Interviewer: The target is a TfoX C-terminal domain-containing protein from Bacteroidota: MGIVGAHNIGKVLELKLNEVGITTLKELKEMGTEKTFLLLYEKNKNTTRATLLSIEGAIQEIRWHNLDEKRVAELREFYDSVVEKRK

The starting nanobody, numbered sequentially along its chain, is: QVQLVESGGGLVQAGGSLRLSCAASGATSILKEVTWFRQAPGKEREFVAAVVIDYGYTTYLPSVKGRFTISRDNAKNTVYLQMSSLKPEDTAVYYCGGATGIVPRRPESYDYWGQGTQVTVSS

This is the structural model for those sequences.
Amino acid sequence: MGIVGAHNIGKVLELKLNEVGITTLKELKEMGTEKTFLLLYEKNKNTTRATLLSIEGAIQEIRWHNLDEKRVAELREFYDSVVEKRK
Amino acid sequence: QVQLVESGGGLVQAGGSLRLSCAASGATSILKEVTWFRQAPGKEREFVAAVVIDYGYTTYLPSVKGRFTISRDNAKNTVYLQMSSLKPEDTAVYYCGGATGIVPRRPESYDYWGQGTQVTVSS
Repeated sequence: MGIVGAHNIGKVLELKLNEVGITTLKELKEMGTEKTFLLLYEKNKNTTRATLLSIEGAIQEIRWHNLDEKRVAELREFYDSVVEKRK
Repeated sequence: QVQLVESGGGLVQAGGSLRLSCAASGATSILKEVTWFRQAPGKEREFVAAVVIDYGYTTYLPSVKGRFTISRDNAKNTVYLQMSSLKPEDTAVYYCGGATGIVPRRPESYDYWGQGTQVTVSS
């Protein structure tokens, strides 16, 4: 049983997560949102900010549109810092 | 090979502070993450704080967030854990672990370990 049934995780994102060794929701929660994003971003610079939010929604087990605004702002700042540091 | 050596532990009264050091030597450029764990008697190693070196990303065990700060001195290849507002339940042997990748918060994911440093918080 993969993580496709998790909130916000479609088949494409599930395959990308599997490529970095994450195959269950438990593993996703253990890695955490930011570190999961870093793994994906290192393999594919086109990994989007929407993917970051999707990961957080999956971990919290809610739709990403329902994430707290403070947390969304934190994740957006994190994303911007990663893109700036990689360039 | 990377060697990690912890220092800075000791006996302190509740409410006090300590600064732990994790000095890295050897092929330190291969380290991607340095993480503090702690182990109280009869318990499993517990994640405390981590830094992902290339990104400066830090994360904390919720019960220590706001009280503990992890930081890194790149010039000295040393990671610090500044502990303040210490409580008796923080009593443990503190270990630093190092990984060559970005890894989950499990002791089994870390490739290098120090010997540990004892922190004892008396009431």

Designer: All structures and binding effects here are computed predictions, not measurements.

Interviewer: Which way does Y57S/P104Q shift affinity?

Designer: Sharply downward, by prediction, so the start remains the working design. In CDR2, Y57 hydrogen-bonds to target E34 and lies against K35 and F78, while P104 in CDR3 rests on target E30 and M31. The variant has no reliable pose, so blaming lost packing is an inference.

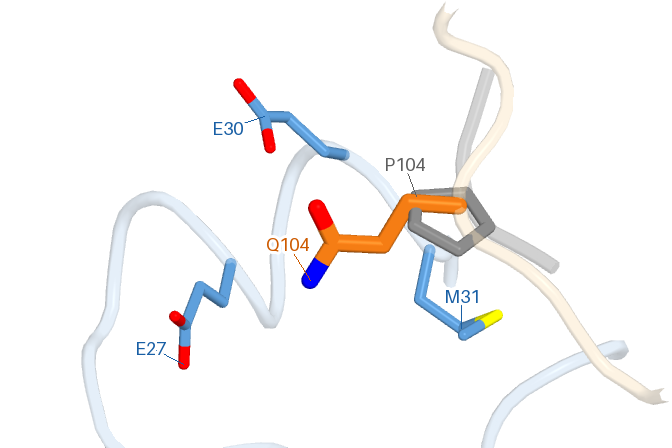
P104Q overlaid on the earlier pose, with the old side chain gray, the new one orange, and target E27, E30 and M31 blue. Only one of the repeated predictions is pictured each time, with dashes for its possible hydrogen bonds; a bond that most other predictions lack is treated as absent in the text.

Interviewer: Tighter or looser binding after Y55S/I102D?

Designer: Much looser, the prediction says. Y55 in CDR2 touches target L38, V82 and R86 and hydrogen-bonds to E42; I102 in CDR3 covers target K35, L38 and L39. No clear pose emerges, but small polar side chains plausibly suit those leucines poorly.

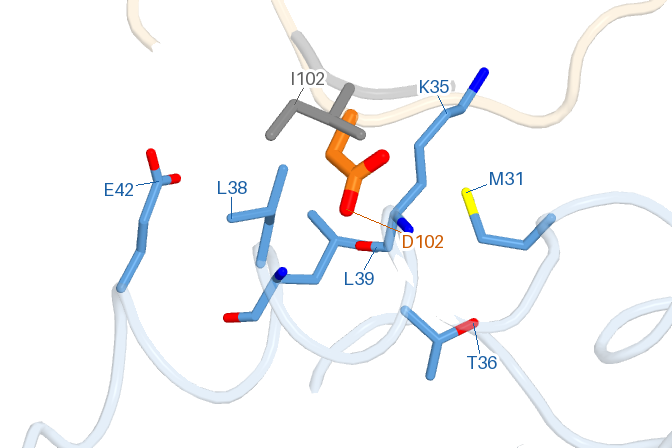
I102D overlaid on the earlier pose, near target K35, L38 and L39.

Interviewer: How does E33D/Y55M rank against the working design?

Designer: Far below it in predicted binding. D33 in CDR1 keeps the salt bridge to target K35. M55 still meets target L38 and V82 and adds a backbone hydrogen bond to K85, but loses E42 and R86. New links elsewhere, including binder K65 to target E74, apparently cannot compensate.

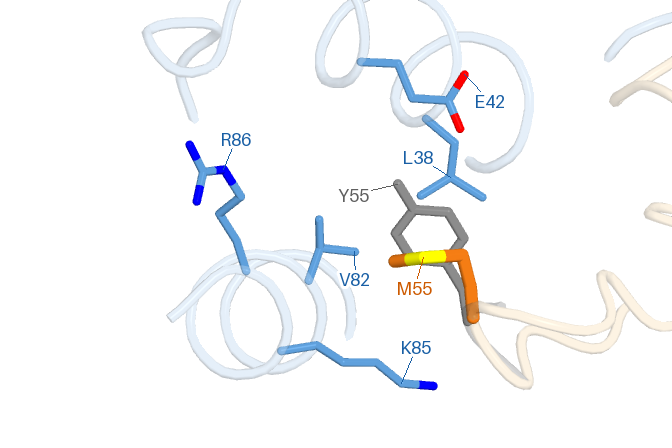
Y55M with target L38, E42, V82, K85 and R86.

Interviewer: I only have budget for improved binding. Does K32R/I102R qualify?

Designer: It doesn't; expected binding falls steeply. K32 in CDR1 has no lasting target contact, whereas I102 sits on the target's leucines beside K35. Arginine there might be repelled by that lysine, though the variant's placement is too uncertain to tell.

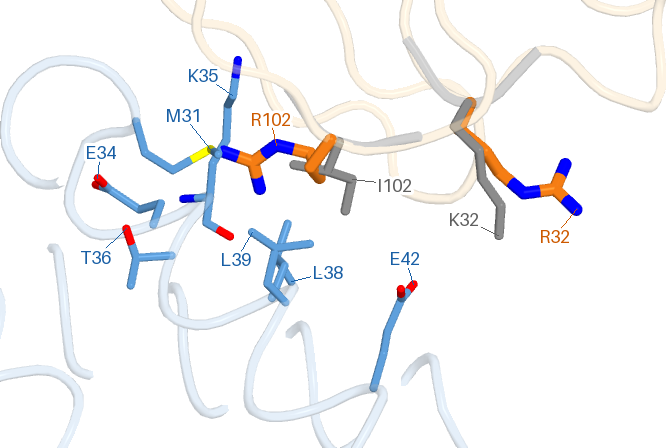
K32R/I102R overlaid on the earlier pose, near target K35, L38 and L39.

Interviewer: Where does V52W/Y55T move affinity?

Designer: Downward; modelled affinity drops. W52 in CDR2 reaches target E34 and L38 as well as the K35 that valine touches, but T55 holds none of the tyrosine's contacts. Extra bulk nearby seems no substitute for that ring.

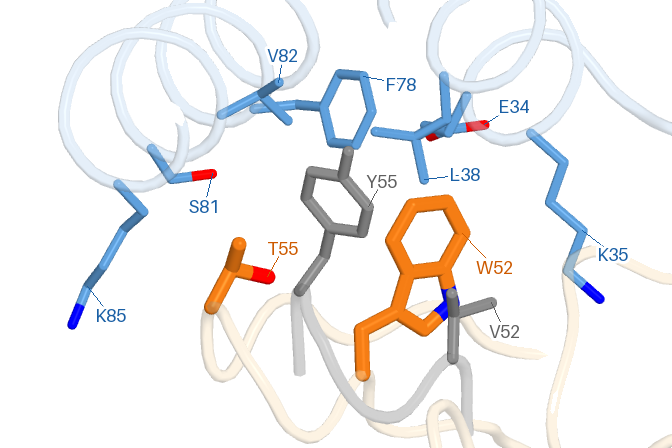
V52W/Y55T with target E34, K35, L38 and V82.

Interviewer: Tighter or looser with Y55L/R105K?

Designer: Looser, as computed. L55 lies against target L38, V82 and K85 but cannot make tyrosine's hydrogen bond to E42. K105 in CDR3 bonds backbone to backbone with target E30, which arginine only grazes, while binder V52 and Y57 slip off target K35.

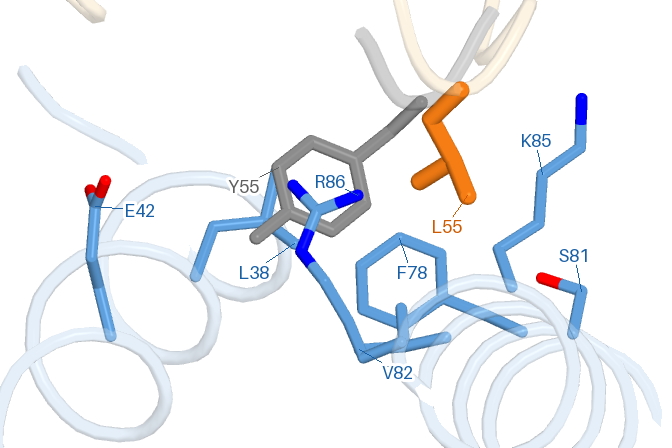
Y55L with target L38, E42, V82 and K85.

Interviewer: Where does E33D/I102T rank?

Designer: Below the working design in predicted binding. D33 still pairs with target K35, and T102 retains target K35 and L39 but loses L38. Binder V52 and Y57 also leave that lysine, so thinner packing may be the cost.

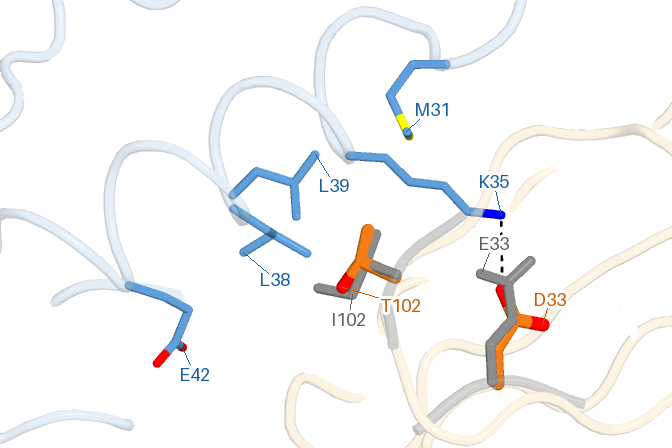
E33D/I102T with target K35, L38 and L39.

Interviewer: Does P104V/R106S earn a place in my budget?

Designer: It does; predicted binding goes up, and this becomes the working design. V104 covers target E30 and M31 as proline does, while S106 in CDR3 gives up a salt bridge to target E30. Binder Y57 gains target L38, and binder V52 loses target K35. These contacts don't clearly explain the gain.

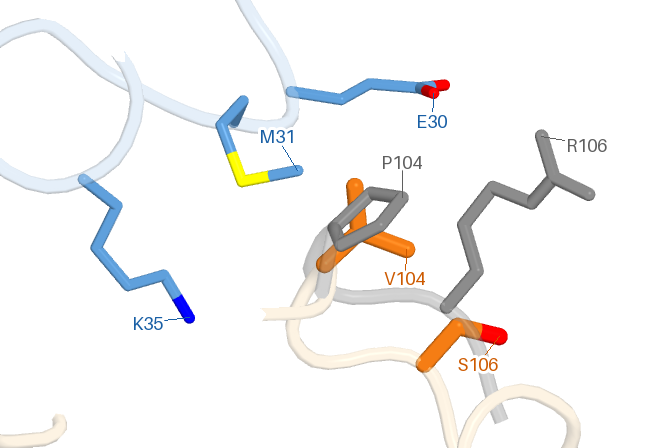
P104V/R106S with target E30, M31 and K35.

Interviewer: In which direction does E33D/V103I take affinity?

Designer: Far downward, by prediction. Both original residues hold target K35, E33 through a salt bridge and V103 through a backbone hydrogen bond. With no trustworthy pose the cause is unclear, though every design containing the shorter D33 fares worse.

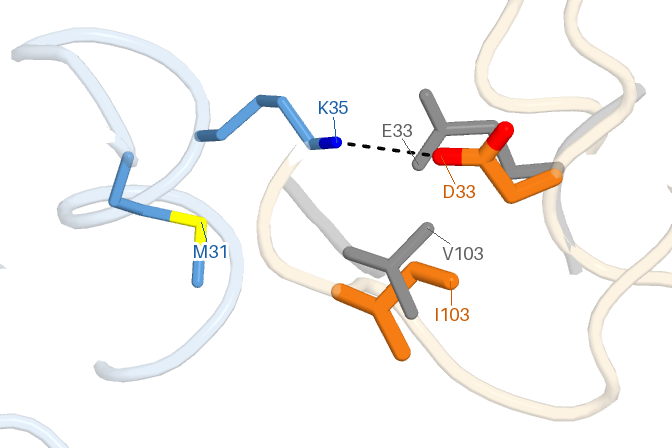
E33D/V103I with target M31 and K35.

Interviewer: Is binding tighter or looser after E33R/D54Q?

Designer: Much looser, as modelled. Q54 removes a CDR2 negative charge near target E42, but R33 turns the partner of target K35 positive. Repulsion there is a reasonable guess, without a dependable pose to confirm it.

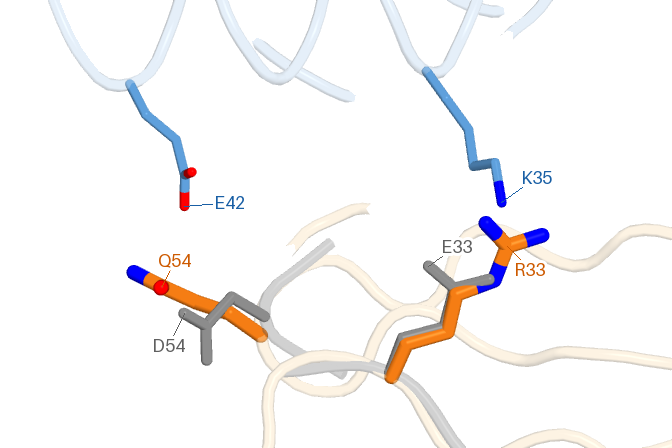
E33R/D54Q overlaid on the earlier pose, near target K35 and E42.

Interviewer: How should V52L/R105P/S106R be ranked?

Designer: Above the working design in predicted binding, so it takes over. The pose shifts, and L52 meets target K35 where valine was touching L38. Two idle positions engage: P105 rests on target M31, and the restored R106 forms a salt bridge with target E27 and a hydrogen bond to the G21 backbone. Together these may outweigh binder Y55 losing its packing against target E42 and V82.

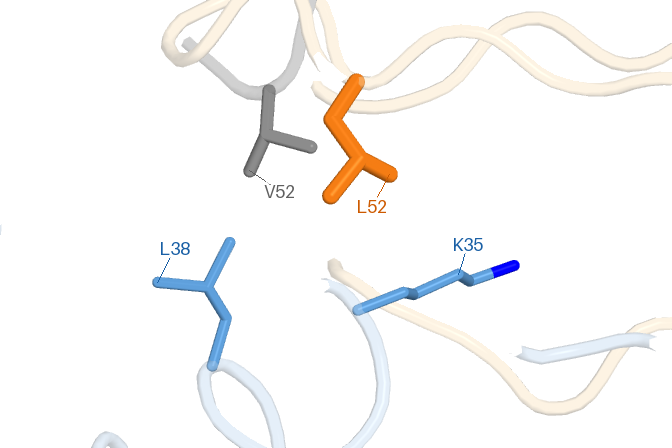
V52L with target K35 and L38.

Interviewer: Is R106E/Y110F worth my budget?

Designer: No; expected binding goes down. E106 loses arginine's links to target G21 and E27, plausibly because an acid suits this acidic patch poorly. F110 in CDR3 loses tyrosine's faint touch on target K35, and the pose moves.

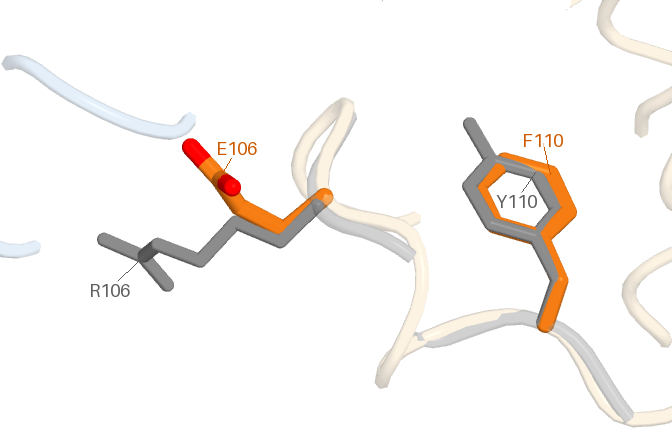
R106E/Y110F with the old binder overlaid on the new pose and no target residue close enough to draw.

Interviewer: Which way does affinity go with Y55D/Y57R?

Designer: Steeply downward, the prediction says. In the working design, Y55 covers target L38, and Y57 covers target E34 and F78. The variant cannot be placed reliably, but charges seem poor replacements for rings on this partly hydrophobic surface.

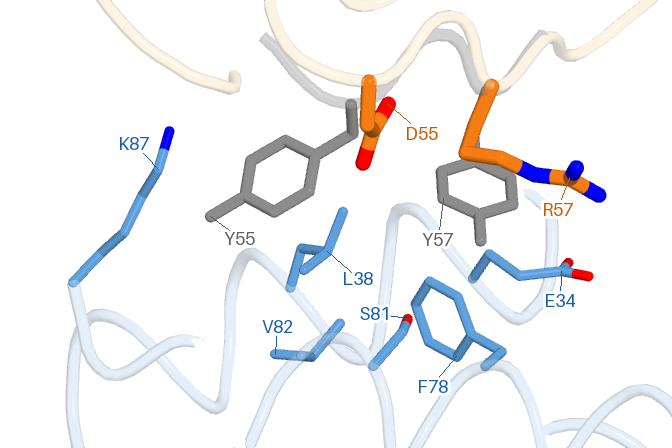
Y55D/Y57R overlaid on the earlier pose, near target E34, L38, F78 and V82.

Interviewer: Tighter or looser after G56D/S109H?

Designer: Tighter, as computed, and both edits carry forward. Neither position, 56 in CDR2 or 109 in CDR3, steadily touches the target before or after. Binder Y55 regains target E42 and V82, while binder F47 and T59 lose their packing. The benefit may be indirect; the contacts don't settle it.

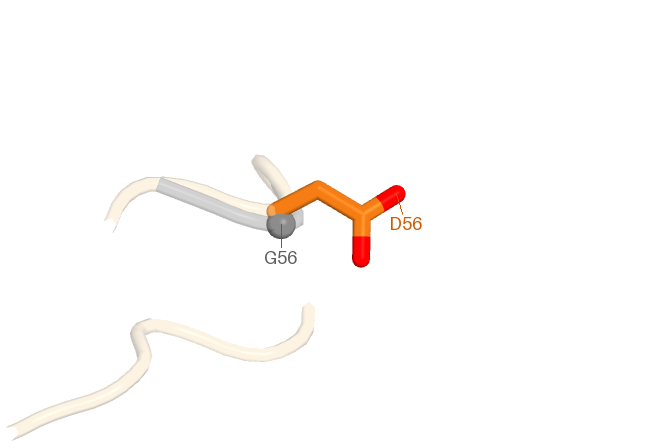
G56D with the old binder overlaid on the new pose and no target residue within drawing range.

Interviewer: How does Y57K/I102W compare with the working design?

Designer: It ranks below in predicted binding. K57 keeps target E34 and trades L38 and F78 for a salt bridge to E74. W102 keeps target K35, L38 and L39 but loses the E42 contact that isoleucine now makes. The binder shifts, perhaps to accommodate the bulk, and its R106 loses a salt bridge to target E30.

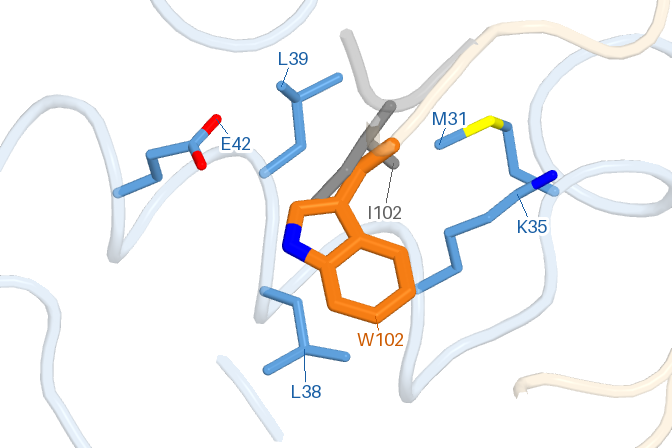
I102W with target K35, L38, L39 and E42.

Interviewer: Does Y57A/V103Y/P105I qualify for my budget?

Designer: It doesn't; modelled binding drops. A57 retains only target E34, I105 keeps target M31 but loses E30, and Y103 preserves the backbone bond to target K35. The pose shifts, breaking the salt bridge from binder R106 to target E27. Lost packing probably contributes.

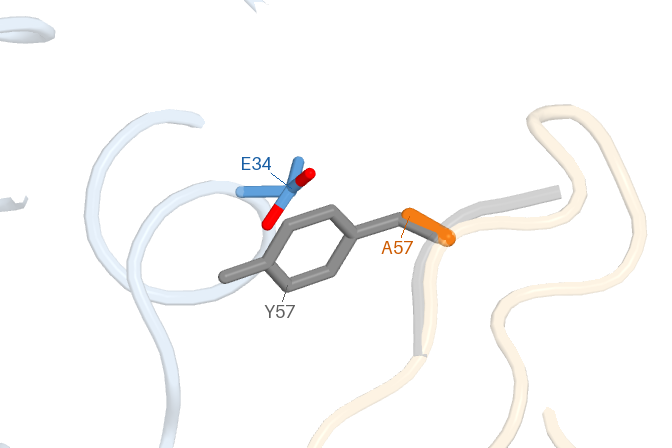
Y57A near target E34, with the old binder overlaid on the new pose.

Interviewer: What direction do you expect for D54N/I102V/R106N?

Designer: Downward; predicted affinity drops a long way. N54 removes the like charge near target E42 and gains a backbone hydrogen bond to R86. However, V102 no longer reaches target L38, and N106 forfeits the salt bridges to target E27 and E30. Those losses appear to dominate.

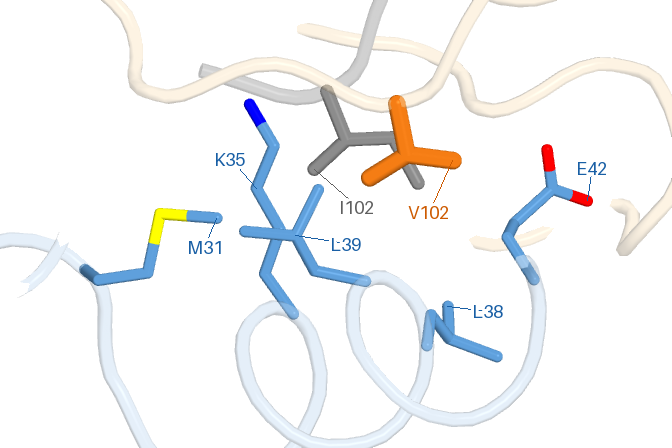
I102V with target K35, L38, L39 and E42.

Interviewer: Tighter or looser with L52I/I102M?

Designer: Looser, by prediction. L52 and I102 each touch both K35 and L38 on the target. Afterward, I52 misses that leucine and M102 misses that lysine. Both edits stay hydrophobic, which suggests that shape matters too.

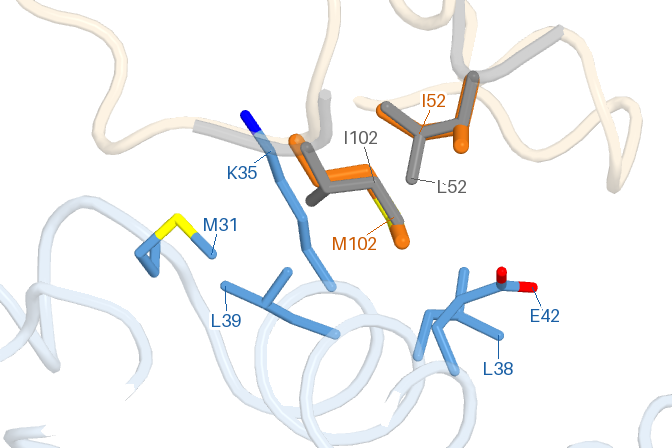
L52I/I102M with target K35, L38, L39 and E42.

Interviewer: Where would you rank Y57H/V103W?

Designer: Far below the working design in expected binding. H57 keeps target E34 but loses L38 and F78, while W103 retains the backbone bond to target K35. Binder I102 also comes off target L38, so poorer coverage of that leucine may be involved.

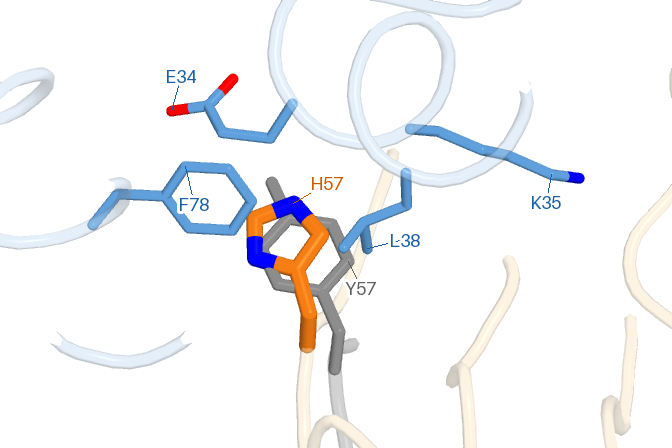
Y57H with target E34, K35, L38 and F78.

Interviewer: Which design is best overall?

Designer: The one carrying V52L/G56D/P104V/R105P/S109H, with a confidently modelled interface and predicted binding far better than the start: QVQLVESGGGLVQAGGSLRLSCAASGATSILKEVTWFRQAPGKEREFVAAVLIDYDYTTYLPSVKGRFTISRDNAKNTVYLQMSSLKPEDTAVYYCGGATGIVVPRPEHYDYWGQGTQVTVSS

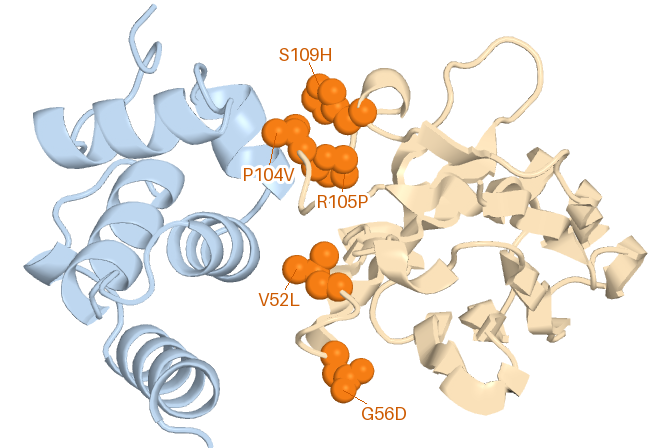
The final complex, with the target pale blue, the binder pale orange and side chains that differ from the start as orange spheres.

Interviewer: What does this target want from a binder?

Designer: The predictions favor hydrophobic cover around target L38, flanked by complementary charges. On the binder, that means tyrosines at 55 and 57, reaching target V82 and F78 respectively, with leucine at 52 and isoleucine at 102 spanning target K35 and L38. Binder E33 and the backbone at 103 hold that same lysine. Compact V104 and P105 cover target M31, and R106 pairs with target E27 and E30, although one improved design lacks that arginine.

The predictions disfavor designs that replace either tyrosine, shorten or reverse the acid at 33, enlarge 103, put an acid at 106, or change the shape or polarity of 102. Because the edits always come in combinations, each single-position preference remains an inference.